Interviewer: The target is an excisionase from Clostridia: MSYETVPGKETDPSRDQKYESPLMTFEEFLAYLKIGRTKGRELTRNPNYRFVVRIGRKVMVHKELLDDYLKKAAKYGLDI

The starting binder is a nanobody: QVQLQESGGGLVQAGGSLRLSCAASGSDISIYDTTWYRQAPGKQREWVATMDEHGNLFYASSVEGRFTLSRDNAKNTVYLQMNSLKPEDTAVYYCNLENSKGNYWGQGTQVTVSS

Modelled complex:
Amino acid sequence: MSYETVPGKETDPSRDQKYESPLMTFEEFLAYLKIGRTKGRELTRNPNYRFVVRIGRKVMVHKELLDDYLKKAAKYGLDI
Amino acid sequence: QVQLQESGGGLVQAGGSLRLSCAASGSDISIYDTTWYRQAPGKQREWVATMDEHGNLFYASSVEGRFTLSRDNAKNTVYLQMNSLKPEDTAVYYCNLENSKGNYWGQGTQVTVSS
Repeated sequence: MSYETVPGKETDPSRDQKYESPLMTFEEFLAYLKIGRTKGRELTRNPNYRFVVRIGRKVMVHKELLDDYLKKAAKYGLDI
Repeated sequence: QVQLQESGGGLVQAGGSLRLSCAASGSDISIYDTTWYRQAPGKQREWVATMDEHGNLFYASSVEGRFTLSRDNAKNTVYLQMNSLKPEDTAVYYCNLENSKGNYWGQGTQVTVSS
């Protein structure tokens, strides 16, 4: 007796119909970190951080760069 | 073989400035977390500042606003600009490069801040 893998779709149709964004809006970023607006502004205005992308007046957050930043903050014991 | 050479230490009066350099050979500095640590006599080694491979900058609260990390990829060198120096900044400063493949240390450079 062996486990069979179901032959599945090679592609995800929803992916073919959408373009996933590497960027979060400011509101998504707040929800993602579970923080308030004041702390979110503090983080996105800090010139030391490289996870913010500004598009016109919009402040966006690059998710992968934010995730890497969070790993480093934990590694070095930073209170952010 | 990755090797690090710190330089730029010395004796400086309080309020003065120094720029430390950490020159790397044997690997591209930009693929590492670059960290400065310091150790004063009789104390444990203290984390000072890190630049990660994406350019994020992290500073200990005791130095934030006074110390600045930067990197020159053409010279394969990271710098620690130390302004508004205080006697409590006196220590041997060590450069560290770390990533998933390796963890490398320099020999240290002495910084002495007189009042």

Where do they meet?

Designer: The structures and binding effects here are computed predictions, not experimental findings. The site spans the target's helical Leu65, Asp68, Tyr69, Lys72, Ala73, Lys75 and Tyr76, and its loop residues Asn48 through Phe51 and Leu78. The nanobody's CDR2 loop supplies most contacts, joined by Asp33 in CDR1, Glu98 in CDR3 and framework Trp47. Numbering is sequential along each chain, not by an antibody scheme.

Interviewer: What does I31K do in CDR1?

Designer: It is expected to give a weaker binder, so the starting sequence remains the parent, the design we build on. Ile31 has no steady target contact, yet with lysine the nanobody cannot be placed confidently. The contacts don't explain why.

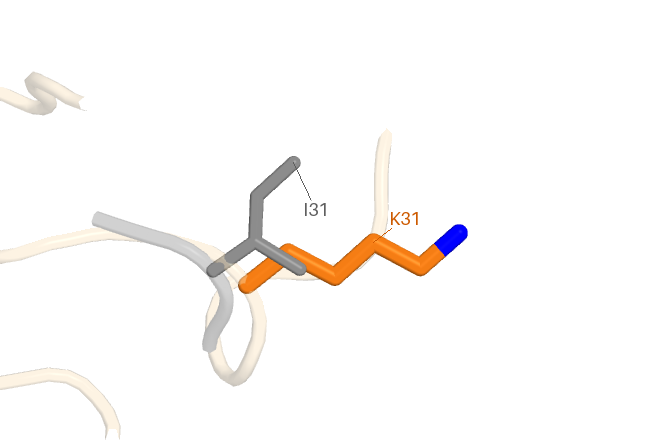
I31K, with the old side chain gray and the new one orange; target residues, blue in close-ups, are too distant to appear here. Only one of the repeated predictions is pictured each time, with dashes for its possible hydrogen bonds; the text follows the consensus of the predictions, so the two can differ.

Interviewer: And L57I, in CDR2?

Designer: This design is predicted to be a stronger binder and becomes the parent. Both residues rest against target Asn48 and share a backbone-to-backbone hydrogen bond with it. Isoleucine branches nearer the backbone and may steady that pairing, though the unchanged contacts cannot confirm this.

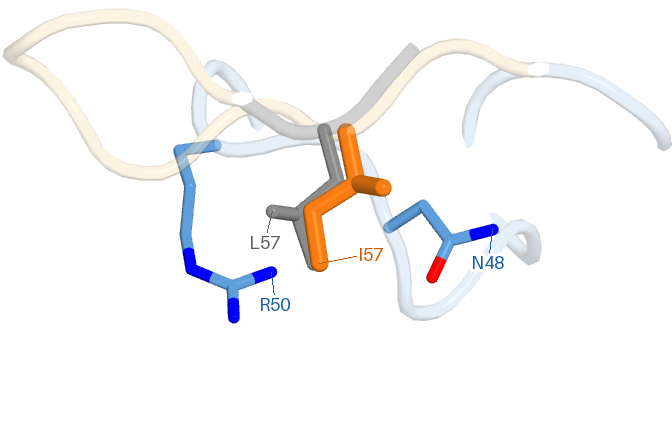
L57I beside target Asn48 and Arg50.

Interviewer: What about N56Q, next door?

Designer: A weaker binder is expected, so Asn56 stays. Asparagine lies against target Arg50 and hydrogen-bonds to its backbone. The longer glutamine touches Arg50 and Tyr69 but bonds to the Leu65 backbone instead. Binder Thr50 gains a hydrogen bond to target Tyr76, while binder Asp33 loses its own, along with its Lys72 packing and Lys75 salt bridge. The extra length may shift the whole fit.

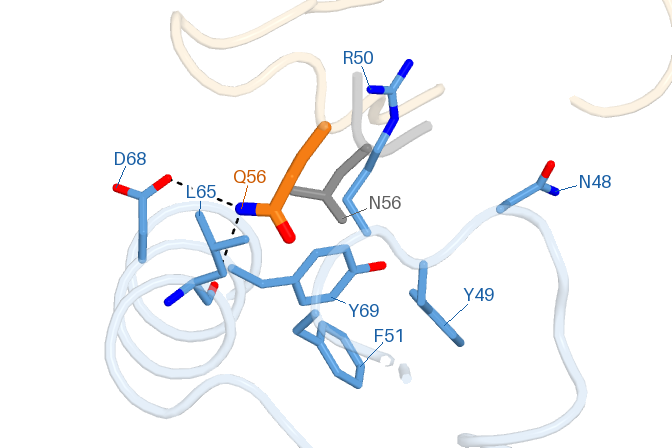
N56Q among target residues including Arg50, Leu65 and Tyr69.

Interviewer: How does T35I fare, in CDR1?

Designer: It is modelled as a weaker binder and dropped. Either side chain only grazes target Tyr76, but binder Asp33 loses its Lys72 packing and Lys75 salt bridge, and binder Asn56 its Arg50 packing. A bulkier residue may disturb those contacts indirectly.

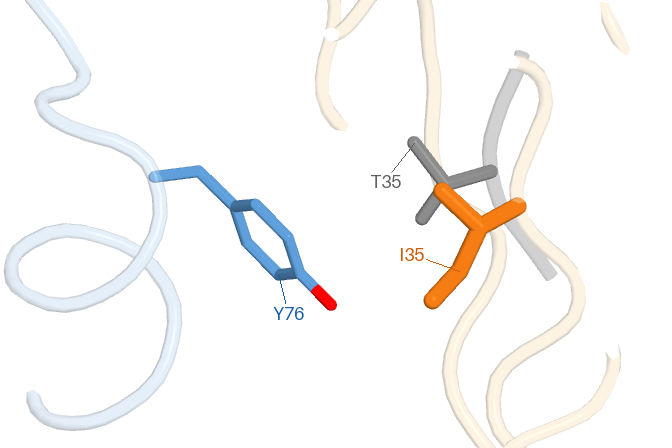
T35I near target Tyr76.

Interviewer: And D33W, in the same loop?

Designer: That is expected to be a much weaker binder, so Asp33 remains. Aspartate forms salt bridges with target Lys72 and Lys75 and a hydrogen bond with Tyr76. With tryptophan, no reliable arrangement emerges, plausibly because a large neutral ring displaces a compact acid suited to those lysines.

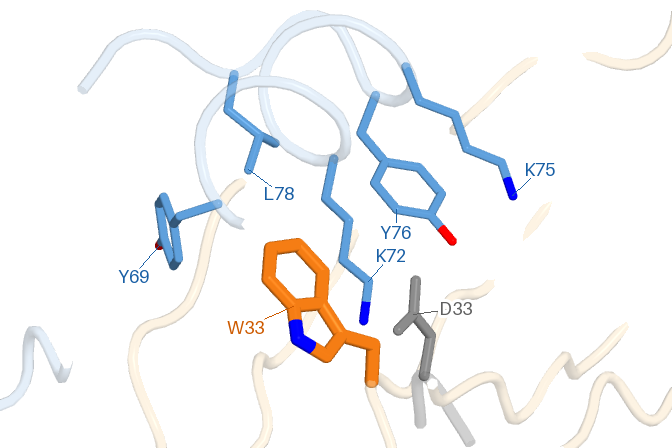
D33W with target Tyr69, Lys72, Lys75, Tyr76 and Leu78.

Interviewer: What comes of Y59W, in CDR2?

Designer: The prediction is a far weaker binder, and the parent stands. Tyr59 only brushes target Asn48, yet tryptophan leaves the docking uncertain. So light a contact explains little; perhaps the larger ring doesn't fit.

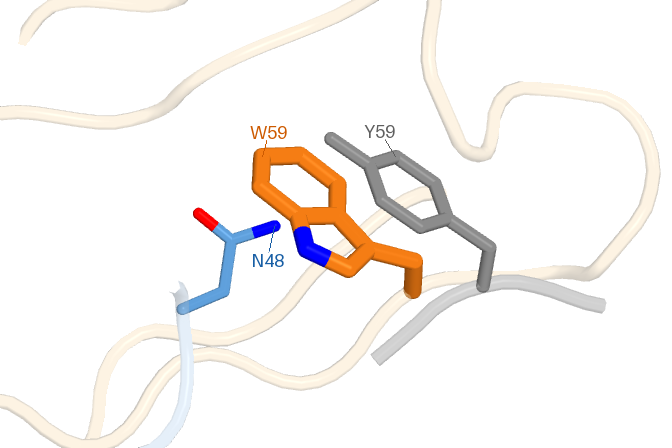
Y59W beside target Asn48.

Interviewer: Back at position 56, what about N56H?

Designer: It is set aside as a much weaker binder in the prediction. Asparagine's hydrogen bond to the target's Arg50 backbone gives way to a complex with no dependable geometry. Histidine can hydrogen-bond too, but its ring probably cannot match the small amide's position.

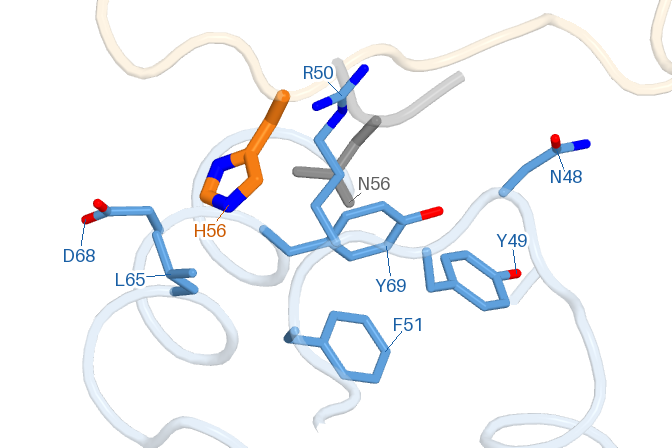
N56H with nearby target residues including Asn48, Arg50 and Tyr69.

Interviewer: What does T35Q do?

Designer: We expect a weaker binder and keep Thr35. Glutamine turns a glancing contact with target Tyr76 into a hydrogen bond, but binder Asp33 loses its own bond to Tyr76 and its packing against Lys72. Both larger replacements here, polar or not, seem to unsettle Asp33.

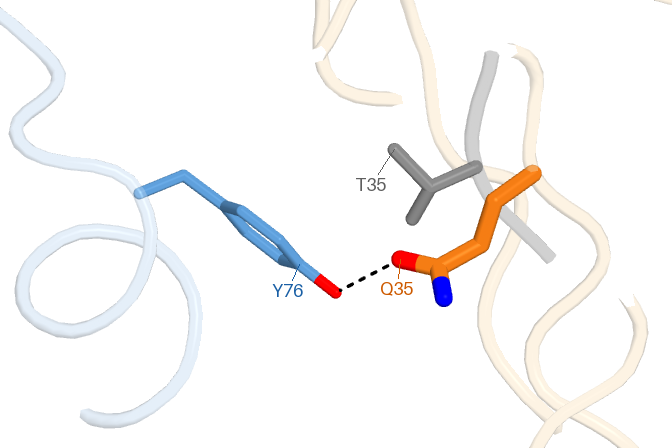
T35Q next to target Tyr76.

Interviewer: And E98S, in CDR3?

Designer: Predicted binding is about the same, so the parent is retained. Glutamate forms a salt bridge with target Lys75, which serine hardly reaches. That bridge apparently adds little, as is common where water competes for the charges.

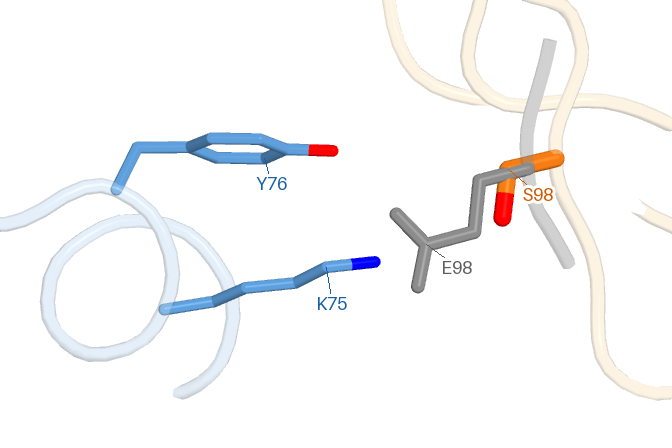
E98S with target Lys75 and Tyr76.

Interviewer: How about F58W, in CDR2?

Designer: This design is expected to be a weaker binder and isn't kept. Phe58 nestles against target Tyr49, Tyr69, Lys72 and Leu78. Tryptophan keeps all but Tyr49, while binder Trp47 loses its packing against target Tyr76. The larger ring may crowd this largely hydrophobic patch.

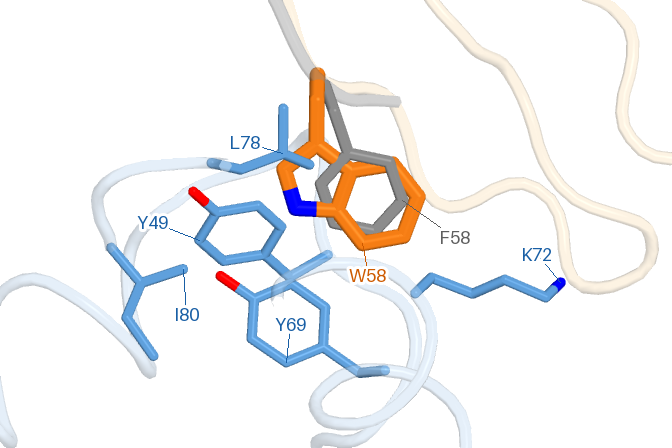
F58W among target Tyr49, Tyr69, Lys72, Leu78 and Ile80.

Interviewer: What happens with H54N, also in CDR2?

Designer: A stronger binder is predicted, and it becomes the parent, with L57I retained. Histidine lies against target Leu65 and Asp68 and hydrogen-bonds to Asp68. Asparagine only skims those residues and Arg50, and binder Asp52 loses its salt bridge to target Lys72. These losses don't explain the gain, though the smaller residue might relieve strain.

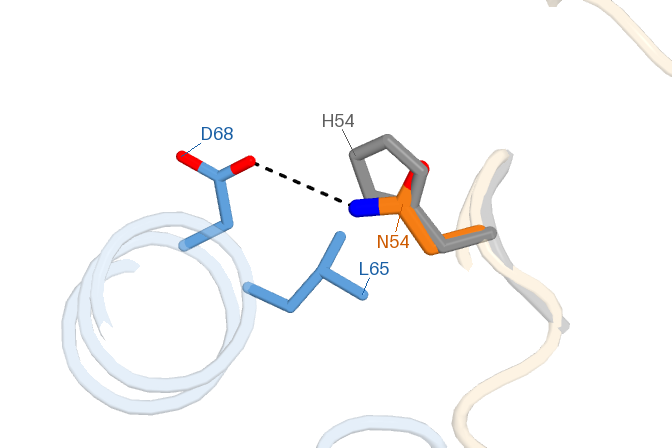
H54N beside target Leu65 and Asp68.

Interviewer: And N56L?

Designer: The computed outcome is a much weaker binder, so Asn56 stays. In this parent it contacts target Arg50 and Tyr69 and bonds to the Arg50 backbone; with leucine, the nanobody's placement is unresolved. Leucine is similar in size but its side chain cannot hydrogen-bond, suggesting that the amide matters.

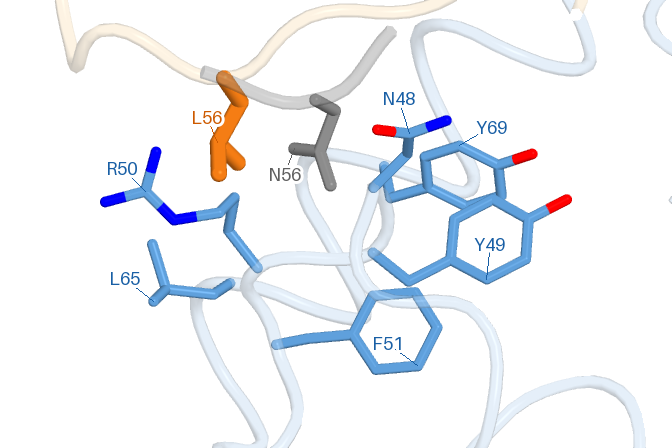
N56L among target residues including Arg50, Leu65 and Tyr69.

Interviewer: What does F58M give?

Designer: It is expected to be a much stronger binder and is the new parent. Phenylalanine here touches target Tyr49, Tyr69, Lys72, Ala73 and Leu78. Methionine keeps Tyr69, Lys72 and Leu78, while binder Asp33 gains packing against target Tyr76. A flexible hydrophobic chain may let the surfaces settle together better than a rigid ring, which also fits the tryptophan result.

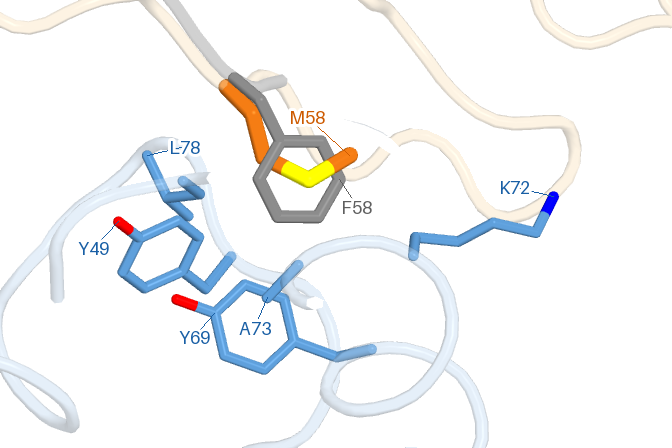
F58M with target Tyr49, Tyr69, Lys72, Ala73 and Leu78.

Interviewer: How does N56Y compare?

Designer: It is modelled as a far weaker binder and discarded. Where asparagine bonds to the target's Arg50 backbone, tyrosine yields no trustworthy binding mode. Taken with glutamine, histidine and leucine, this suggests the position needs both short reach and hydrogen bonding.

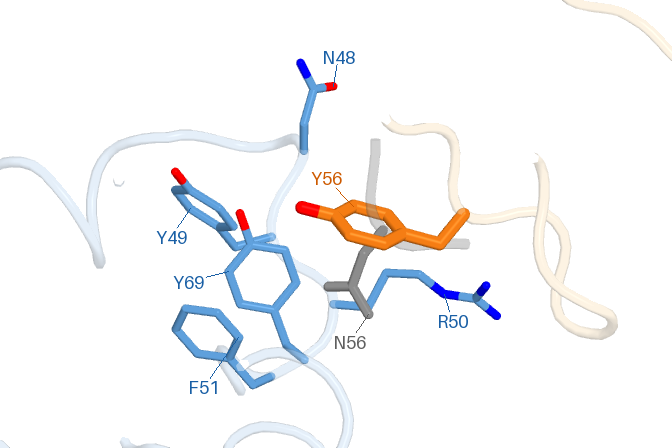
N56Y near target Asn48, Tyr49, Arg50, Phe51 and Tyr69.

Interviewer: And Y59I?

Designer: The design is expected to bind about as well as the parent, which keeps Tyr59. Both side chains make only faint contact with target Asn48 and Leu78. This position seems to need no ring, although tryptophan may be too large for it.

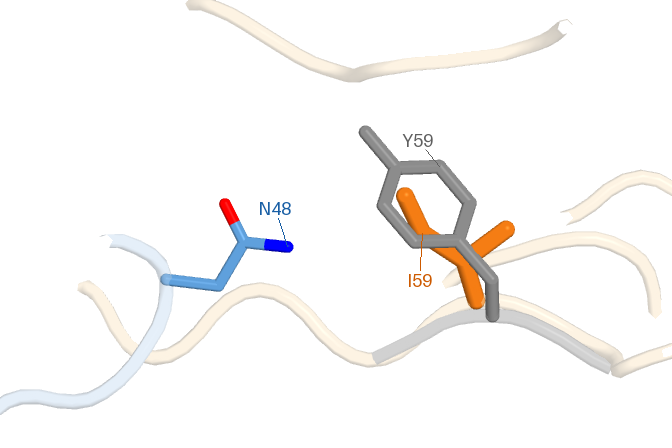
Y59I beside target Asn48.

Interviewer: What about D33E?

Designer: The prediction is a weaker binder, so Asp33 is retained. Glutamate preserves the packing against target Lys72 and Tyr76, the Lys72 salt bridge and the Tyr76 hydrogen bond. It adds a bridge to Lys75, and binder Thr35 gains a bond to Tyr76. The contacts don't account for the decline; possibly the longer, more flexible chain costs more to hold in place.

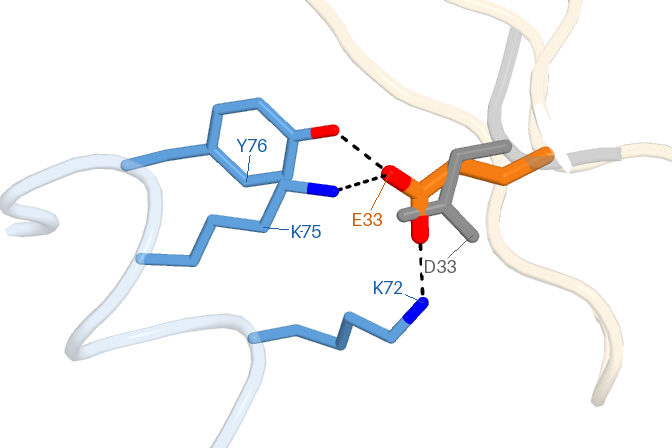
D33E with target Lys72, Lys75 and Tyr76.

Interviewer: Which design is best overall?

Designer: L57I+H54N+F58M, expected to be a much stronger binder than the start, with a confidently predicted interface: QVQLQESGGGLVQAGGSLRLSCAASGSDISIYDTTWYRQAPGKQREWVATMDENGNIMYASSVEGRFTLSRDNAKNTVYLQMNSLKPEDTAVYYCNLENSKGNYWGQGTQVTVSS

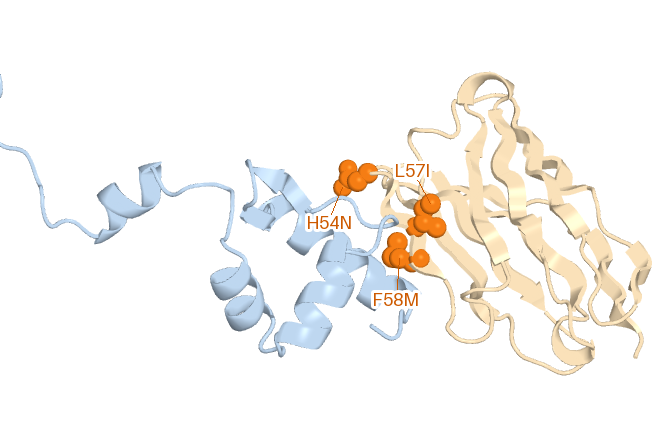
The final complex, with the target pale blue, the binder pale orange and the side chains of L57I+H54N+F58M as orange spheres.

Interviewer: So what does this target want from a binder?

Designer: The predictions favor a short acid at binder position 33, facing target Lys72 and Tyr76, and asparagine at 56, bonding to the target's Arg50 backbone. They prefer isoleucine to leucine at 57, where the backbone pairs with target Asn48, and flexible, hydrophobic methionine at 58, against target Tyr69, Lys72 and Leu78. At binder position 54, asparagine beats histidine despite touching less. Binder Trp47 and Thr50 also cover target Tyr76, though no replacement tests them.

The predictions tolerate serine at binder position 98 and isoleucine at 59. They argue against lysine at 31, tryptophan at 33, 58 or 59, larger residues at 35, and replacing Asn56. Throughout, side chains that fit appear to matter more than added hydrogen bonds or salt bridges.